The target was gamma-glutamylcyclotransferase from Alphaproteobacteria, possibly a single domain of the protein. The site was a mostly helical surface with a few adjoining loops, and the binder was a 114-residue nanobody.

Target sequence: MDHLFVYGSLQPGEANELVMKGIGGEWRKATIKGRWHEEGWGYVNHGLRGMVVDADGQEISGYIFTSSNLKSHWAMLDEFEGSDYERVETSAICPNGESVGVYVYALKRG

Starting nanobody: QVQLVETGGGLVQPGGSLRLSCTASGFTGEPLYMTWYRQAPGKQRELVAVIDAIVNTTNYTDSVRGRFTISRDNTKNMVYLQMNSLKPEDTAVYYCNVNLKSSWGQGTQVTVSS

Predicted complex (target, then binder):
């Protein structure tokens, strides 16, 4: 089972949730540590800020999407997110204090 | 090069129906993800219907669920959108996409007006 942390347009109720509905999986509220930036196609098109992972940053609220189908969809998700973002690993914290290793699409820092 | 051609748009009265067609060519690999988007004047392009051929599912945004049906014909590399019970808020330019590529066609205009 792979885990994806979602904080932008792929979230439940956001503009691109249909992408995740197509994959099929389970959602859990969670946070990661990072810093918001007013950048990326999600911000330009939907007003949804991008973020960079930063252990010393602020709490970023979102959802963990868990699915056995993620392995077969990483190439599609990478294409969907495009060149503004890169898929990286971090830890998400659930409300019960559980730490979960997740992938996240973070803004590229060059 | 990926080429996408949308057809079938037009002017219809509220409650009417249209069938949009999309021909996709020039892409590599299998058509695994087929979508219809729409863009109303002054708004961002929004995803309205999707086929995911990897897990064999279809999904729709709430505003069109039960009225629109996405389908495909792999033997002809065609994607369709059957739109029934059309409403004025469905007025938009409609675009198809295959495998979520960044290339777009010209779209086809759908206008729902009394």
């Amino acid at each position: 089972m792979d885990h994806l942390f979602v904080y932008g347009s792929l979230q439940p109720g956001e503009a691109n949730e249909l992408v995740m509905k197509g994959i099929g999986g389970e959602w859990r509220k969670a946070t990661i540590k990072g810093r918001w930036h007013e950048e990326g196609w999600g911000y330009v098109n939907h007003g949804l800020r991008g973020m960079v992972v930063d252990a010393d940053g602020q709490e970023i609220s979102g959802y963990i999407f868990t699915s056995s189908n993620l392995k077969s969809h990483w190439a599609m998700l990478d294409e969907f997110e495009g060149s503004d973002y890169e898929r990286v690993e971090t830890s998400a914290i659930c409300p019960n204090g559980e730490s979960v290793g997740v992938y996240v699409y973070a803004l590229k820092r060059g | 090069q990926v080429q996408l051609v949308e057809t079938g748009g037009g002017l219809v009265q509220p409650g009417g129906s249209l069938r949009l067609s999309c021909t996709a060519s020039g892409f590599t690999g299998e058509p695994l993800y087929m979508t219809w988007y729409r863009q109303a004047p002054g708004k961002q392009r929004e995803l309205v219907a999707v086929i995911d051929a990897i897990v064999n599912t279809t999904n729709y945004t709430d505003s069109v669920r039960g009225r629109f049906t996405i389908s495909r014909d792999n033997t002809k590399n065609m994607v369709y959108l059957q739109m029934n019970s059309l409403k004025p808020e469905d007025t938009a330019v409609y675009y198809c996409n295959v495998n979520l590529k960044s290339s777009w066609g010209q779209g086809t205009q759908v206008t729902v007006s009394s």

Numbering runs sequentially along each chain rather than following an antibody scheme. All structures and binding outcomes here were computed, and none was measured.

At the start, the binder's CDR2 lay along target L18, K21, G22, N69 and H73, with framework residues also reaching L18. Y33 in CDR1 rested against target M76, and CDR3 met target M76, E79 and F80. Each round's substitutions were made in the nanobody, on the running best.

## Round 1: Y33H/D52E

Y33H/D52E ranked far worse than the starting design. Binder Y33 had leaned on target M76, while D52 in CDR2 had touched target G22 and hydrogen-bonded to H73. The variant could not be placed reliably, leaving no new contacts to compare. A more polar ring beside methionine or an overlong acid could have been responsible.

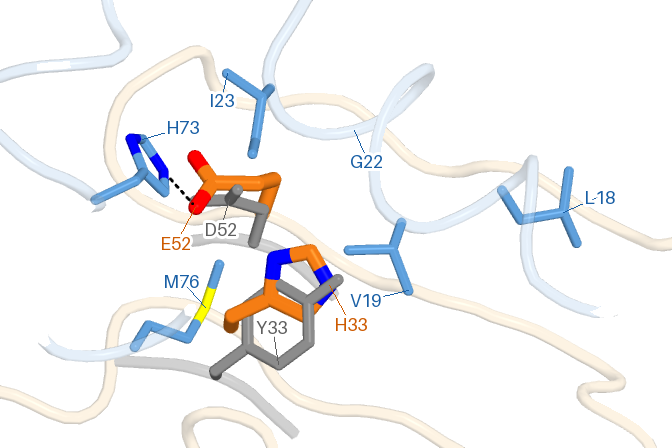
Y33H/D52E near target L18, G22, H73 and M76, with old side chains gray, new ones orange and target residues blue. Dashes in these pictures mark polar contacts in a single prediction; the discussion ignores those that don't recur across predictions.

## Round 2: Y33L

Predicted affinity rose with Y33L. Leucine sat against target M76 just as tyrosine had, so the contact itself did not explain the gain. A smaller, wholly nonpolar side chain may have fitted the methionine more comfortably. This became the running best.

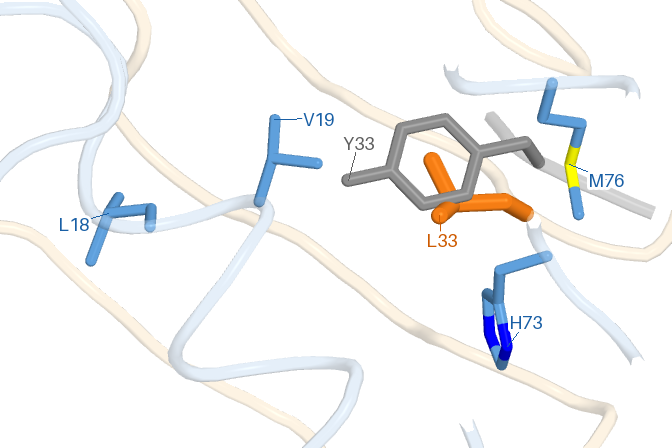
Y33L beside target V19, H73 and M76.

## Round 3: N99F/S102Y

N99F/S102Y, both in CDR3, left predicted affinity about level. Binder Y102 reached much farther than serine, contacting target W41 and hydrogen-bonding to the backbone of E81, G82 and S83. F99, however, gave up asparagine's contact with target M76 and only grazed E79.

CDR1 gained some packing, while CDR2 lost its contacts with target K21 and N69 and a hydrogen bond to G22. Gains on one side seemed to cancel losses on the other, and the pair was not kept.

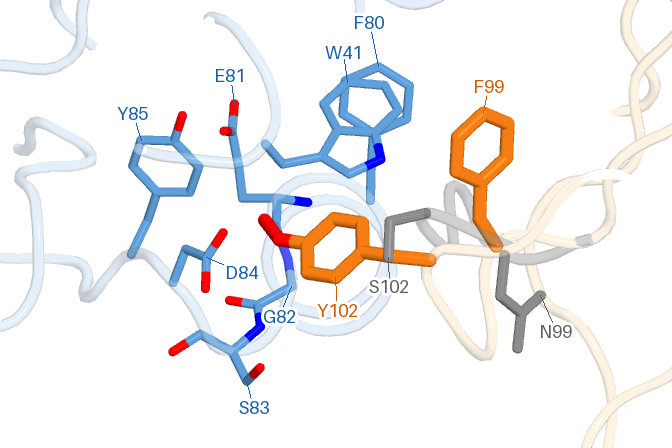
N99F/S102Y with target W41, E81, G82 and S83, the old binder laid onto the new pose.

## Round 4: K101S/S102R

K101S/S102R came out ahead in the prediction. Shortening binder K101 to serine nearly removed its contact with target E79. R102 took over that contact, reached target G82 and hydrogen-bonded to the backbone of F80.

Arginine is long and carries several hydrogen-bond donors, which plausibly suited this acidic stretch, although neither substitution was tested alone. Both joined Y33L in the running best.

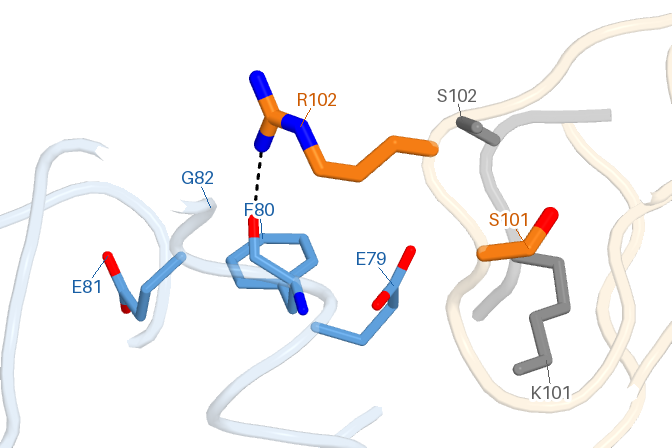
K101S/S102R next to target E79, F80, E81 and G82.

## Round 5: N59D/R102V

N59D/R102V was predicted to bind worse. In CDR2, D59 turned asparagine's contact with target K21 into a salt bridge and also met L18. Binder V102 only brushed target E79, losing arginine's G82 contact and backbone hydrogen bond. An exposed salt bridge often earns little and may not have covered that loss. The running best stood.

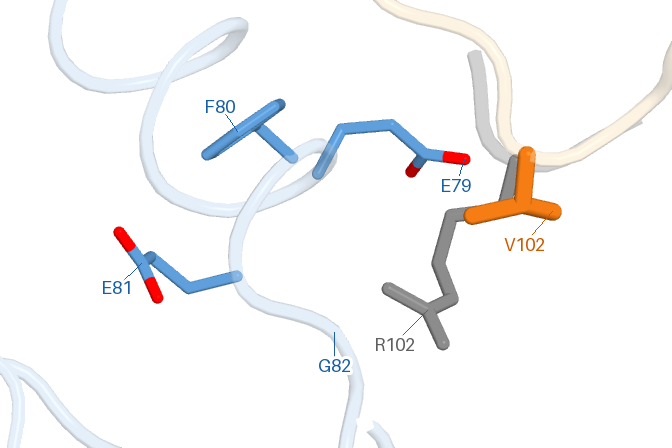
R102V beside target E79, F80 and G82.

## Round 6: T57N

The single CDR2 substitution T57N ranked worse and was dropped. Asparagine preserved threonine's hydrogen bond to the backbone of target G22 and added packing there. Elsewhere, binder L33 and N59 gained contacts, and R102 moved from target E79 and G82 to W41. The local contacts offered no clear reason for the decline.

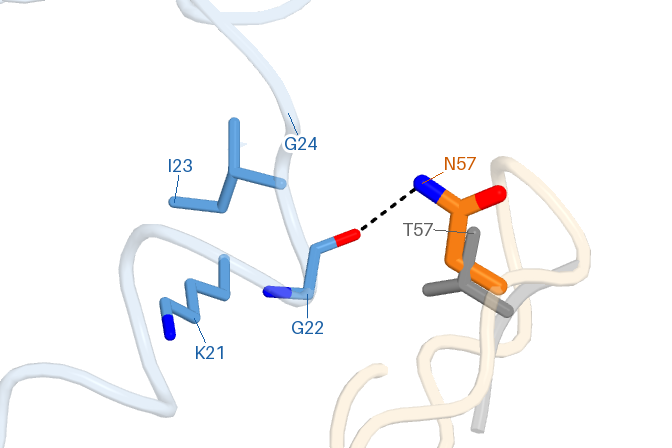
T57N near target K21, G22 and I23.

## Round 7: L33Y/L100I

With L33Y/L100I, predicted affinity fell. Restored binder Y33 still met target M76. In CDR3, I100 kept leucine's contacts with target M76 and F80 but traded V19 for E79, and neighboring N99 and R102 lost contacts too.

Reversing the gain of round 2 probably contributed, so isoleucine's own effect remained uncertain. Neither substitution was retained.

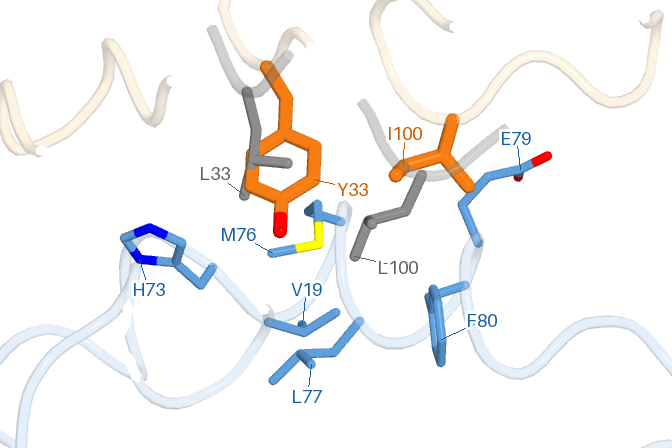
L33Y/L100I among target V19, M76, E79 and F80.

## Round 8: T57Y/L100Y

T57Y/L100Y was computed to be strongly unfavorable and was discarded. Binder T57 had bonded to the backbone of target G22, and L100 had nestled against target V19, M76 and F80. No dependable complex emerged with the two tyrosines. Either ring might have been too bulky for a close approach.

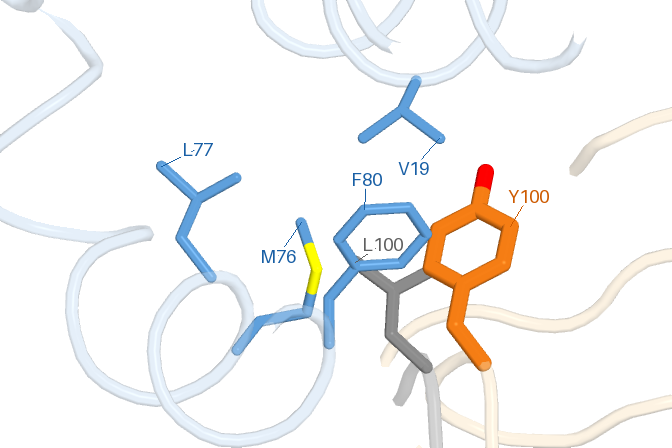
L100Y with target V19, M76, L77 and F80.

## Round 9: D52E/L100F

D52E/L100F came out far behind in the prediction. Binder E52 still hydrogen-bonded to target H73, though its packing shifted to G22, and F100 met the same three target residues as leucine. Binder I54 and V55 lost target S72 and N69, respectively.

Such modest changes hardly explained the size of the drop, though larger side chains may have nudged CDR2 outward. The running best was unchanged.

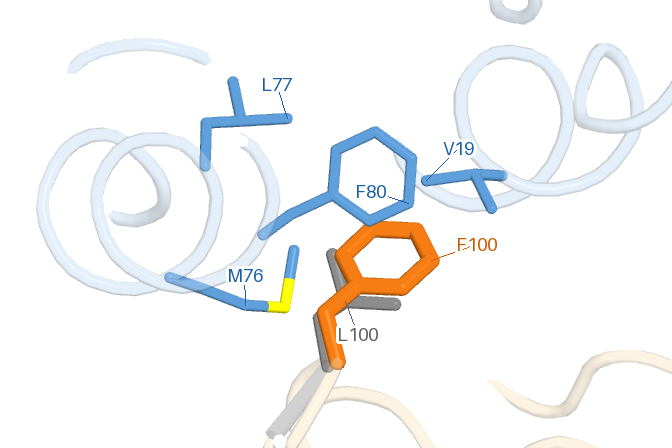
L100F against target V19, M76 and F80.

## Round 10: D52L

D52L alone ranked far worse and was set aside. Aspartate had contacted and hydrogen-bonded to target H73, whereas the leucine variant had no trustworthy placement. Leucine has a similar branched shape but no side-chain hydrogen bonding, which suggested that polarity mattered here.

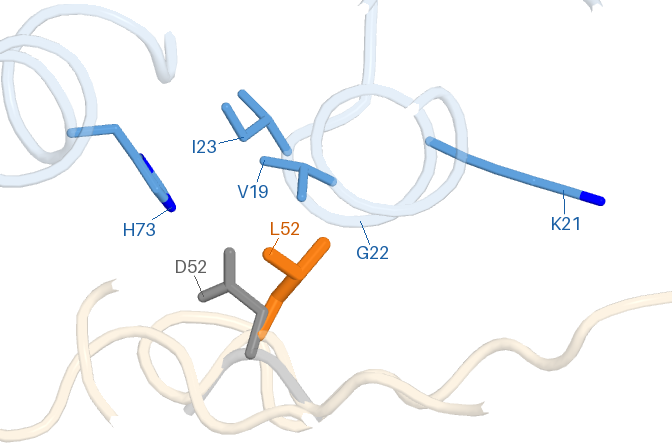
D52L near target G22, I23 and H73, the variant laid onto the earlier design's pose.

## Round 11: D52G

Predicted affinity also fell with D52G, though less steeply. Glycine lost the bond to target H73 and made only glancing contact with G22. Binder L32, L33 and V50 picked up contacts nearby, but I54, V55 and T57 each lost one. The aspartate, which stayed in the running best, may have helped hold CDR2 in position.

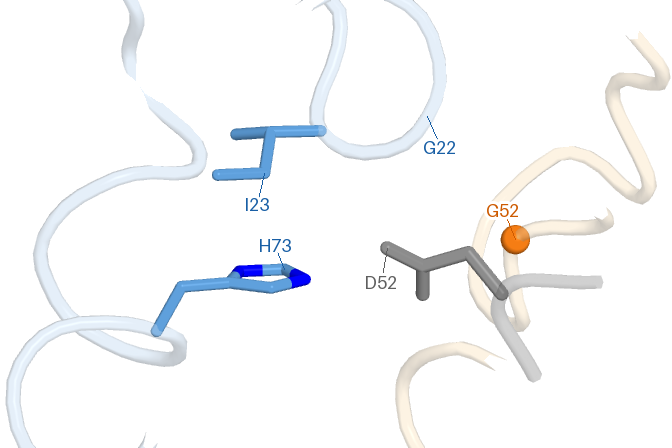
D52G beside target G22, I23 and H73.

## Round 12: D52S/V55A

D52S/V55A ranked about the same as the running best and did not replace it. Binder S52 hydrogen-bonded to the backbone of target G22 instead of to H73, while T57 lost its own bond to G22. A55 left target N69 and lightly touched G22 and I23, and CDR1 gained packing.

The H73 bond was therefore dispensable, at least alongside V55A. A short polar residue at binder position 52 could apparently use another partner.

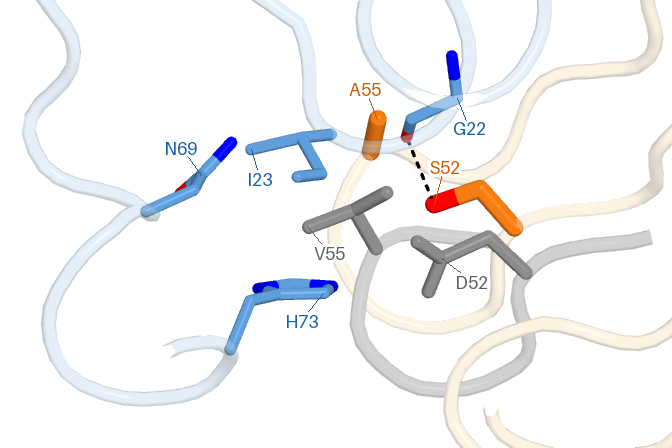
D52S/V55A with target G22, I23, N69 and H73.

## Round 13: D52W/T57Y

D52W/T57Y was predicted to bind far worse and was not adopted. Two compact binder residues, hydrogen-bonded to target H73 and G22, gave way to large aromatics, and no reliable arrangement was found. Crowding against the helices was a likely cause, but it could not be assigned to either ring.

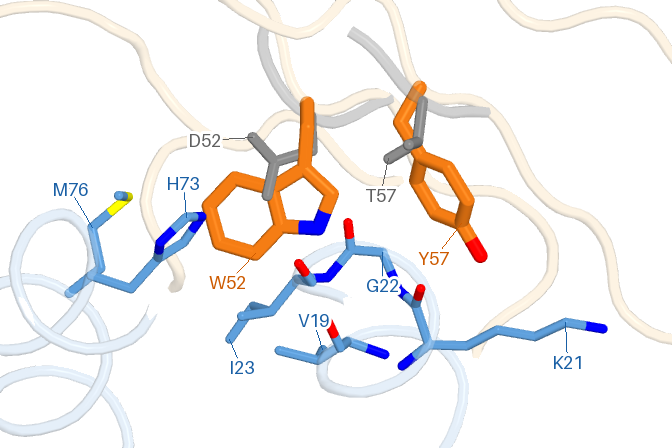
D52W/T57Y near target G22, I23 and H73, the variant laid onto the earlier design's pose.

## Round 14: L32N/L100G

L32N/L100G was computed to be favorable. In CDR1, L32 had made no consistent contact, and N32 only skimmed target M76. Binder G100 gave up leucine's packing against target V19, M76 and F80, apart from a faint touch of F80.

Binder L33 now reached V19 and F80 itself, and framework Y37 gained a hydrogen bond to target N16, although N99 and R102 lost some contacts. Removing bulk may have let L33 settle into the hydrophobic patch, but the substitutions were not separated. Both entered the running best.

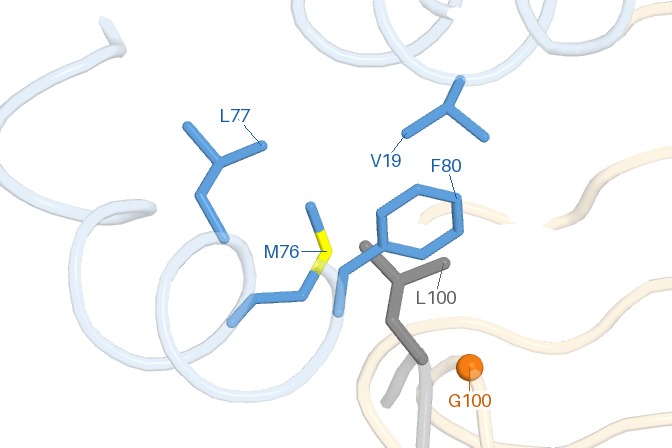
L100G beside target V19, M76 and F80.

## Round 15: V50F/N59G

Predicted affinity fell sharply with V50F/N59G, and the running best stood. These CDR2 positions had contacted target L18 and K21, respectively, and the variant yielded no credible complex. Phenylalanine may have crowded L18, or glycine may have loosened the binder's strand.

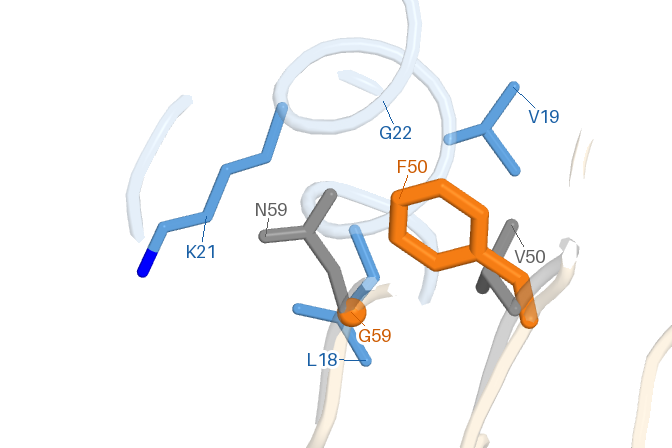
V50F/N59G near target L18 and K21, the variant laid onto the earlier design's pose.

## Round 16: D52L

D52L, now on the updated running best, again ranked far worse. This time a complex was modelled, with leucine against target G22 and I23 and no bond to H73. Binder T57 lost its hydrogen bond to target G22, and N59 moved from target K21 to L18. Nonpolar packing apparently could not replace these polar interactions, and D52 was kept.

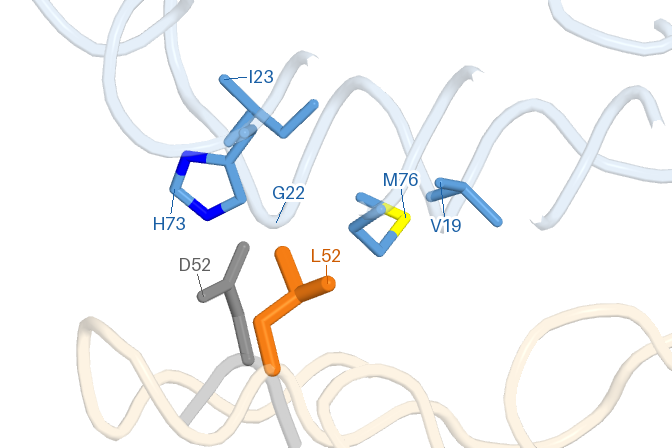
D52L with target G22, I23 and H73.

## The overall best design

The best design came from round 14 and carried L32N/Y33L/L100G/K101S/S102R. It ranked far better than the start, with a confidently predicted interface.

Final nanobody: QVQLVETGGGLVQPGGSLRLSCTASGFTGEPNLMTWYRQAPGKQRELVAVIDAIVNTTNYTDSVRGRFTISRDNTKNMVYLQMNSLKPEDTAVYYCNVNGSRSWGQGTQVTVSS

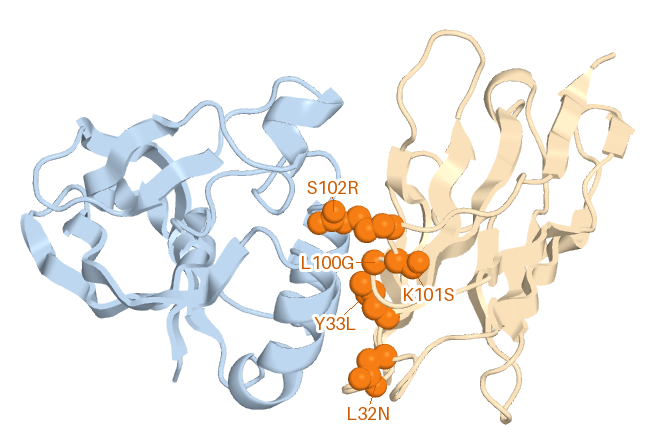
The whole final complex, with the target pale blue, the binder pale orange and side chains that differ from the start as orange spheres.

## What this target wants

The predictions favored a medium aliphatic side chain, leucine, at binder position 33, covering target V19, M76 and F80. Glycine at 100, paired with N32, did well beside it, while isoleucine and aromatics at 100 appeared only in losing pairs. Binder L47, V50 and T61 covered target L18, Y37 bonded to target N16, and I54 and V55 lay against target H73.

In CDR2, the predictions favored short polar residues: aspartate at 52 facing target H73, with serine comparable alongside V55A, and threonine at 57 bonding to the backbone of target G22. In CDR3, they favored arginine at 102, paired with S101, which in the final model bonded to the backbone of target E81.

They argued against leucine or glycine at binder position 52 and asparagine at 57. Glutamate at 52 and aromatics at 50, 52 or 57 also looked risky, although each was tested only with a second substitution.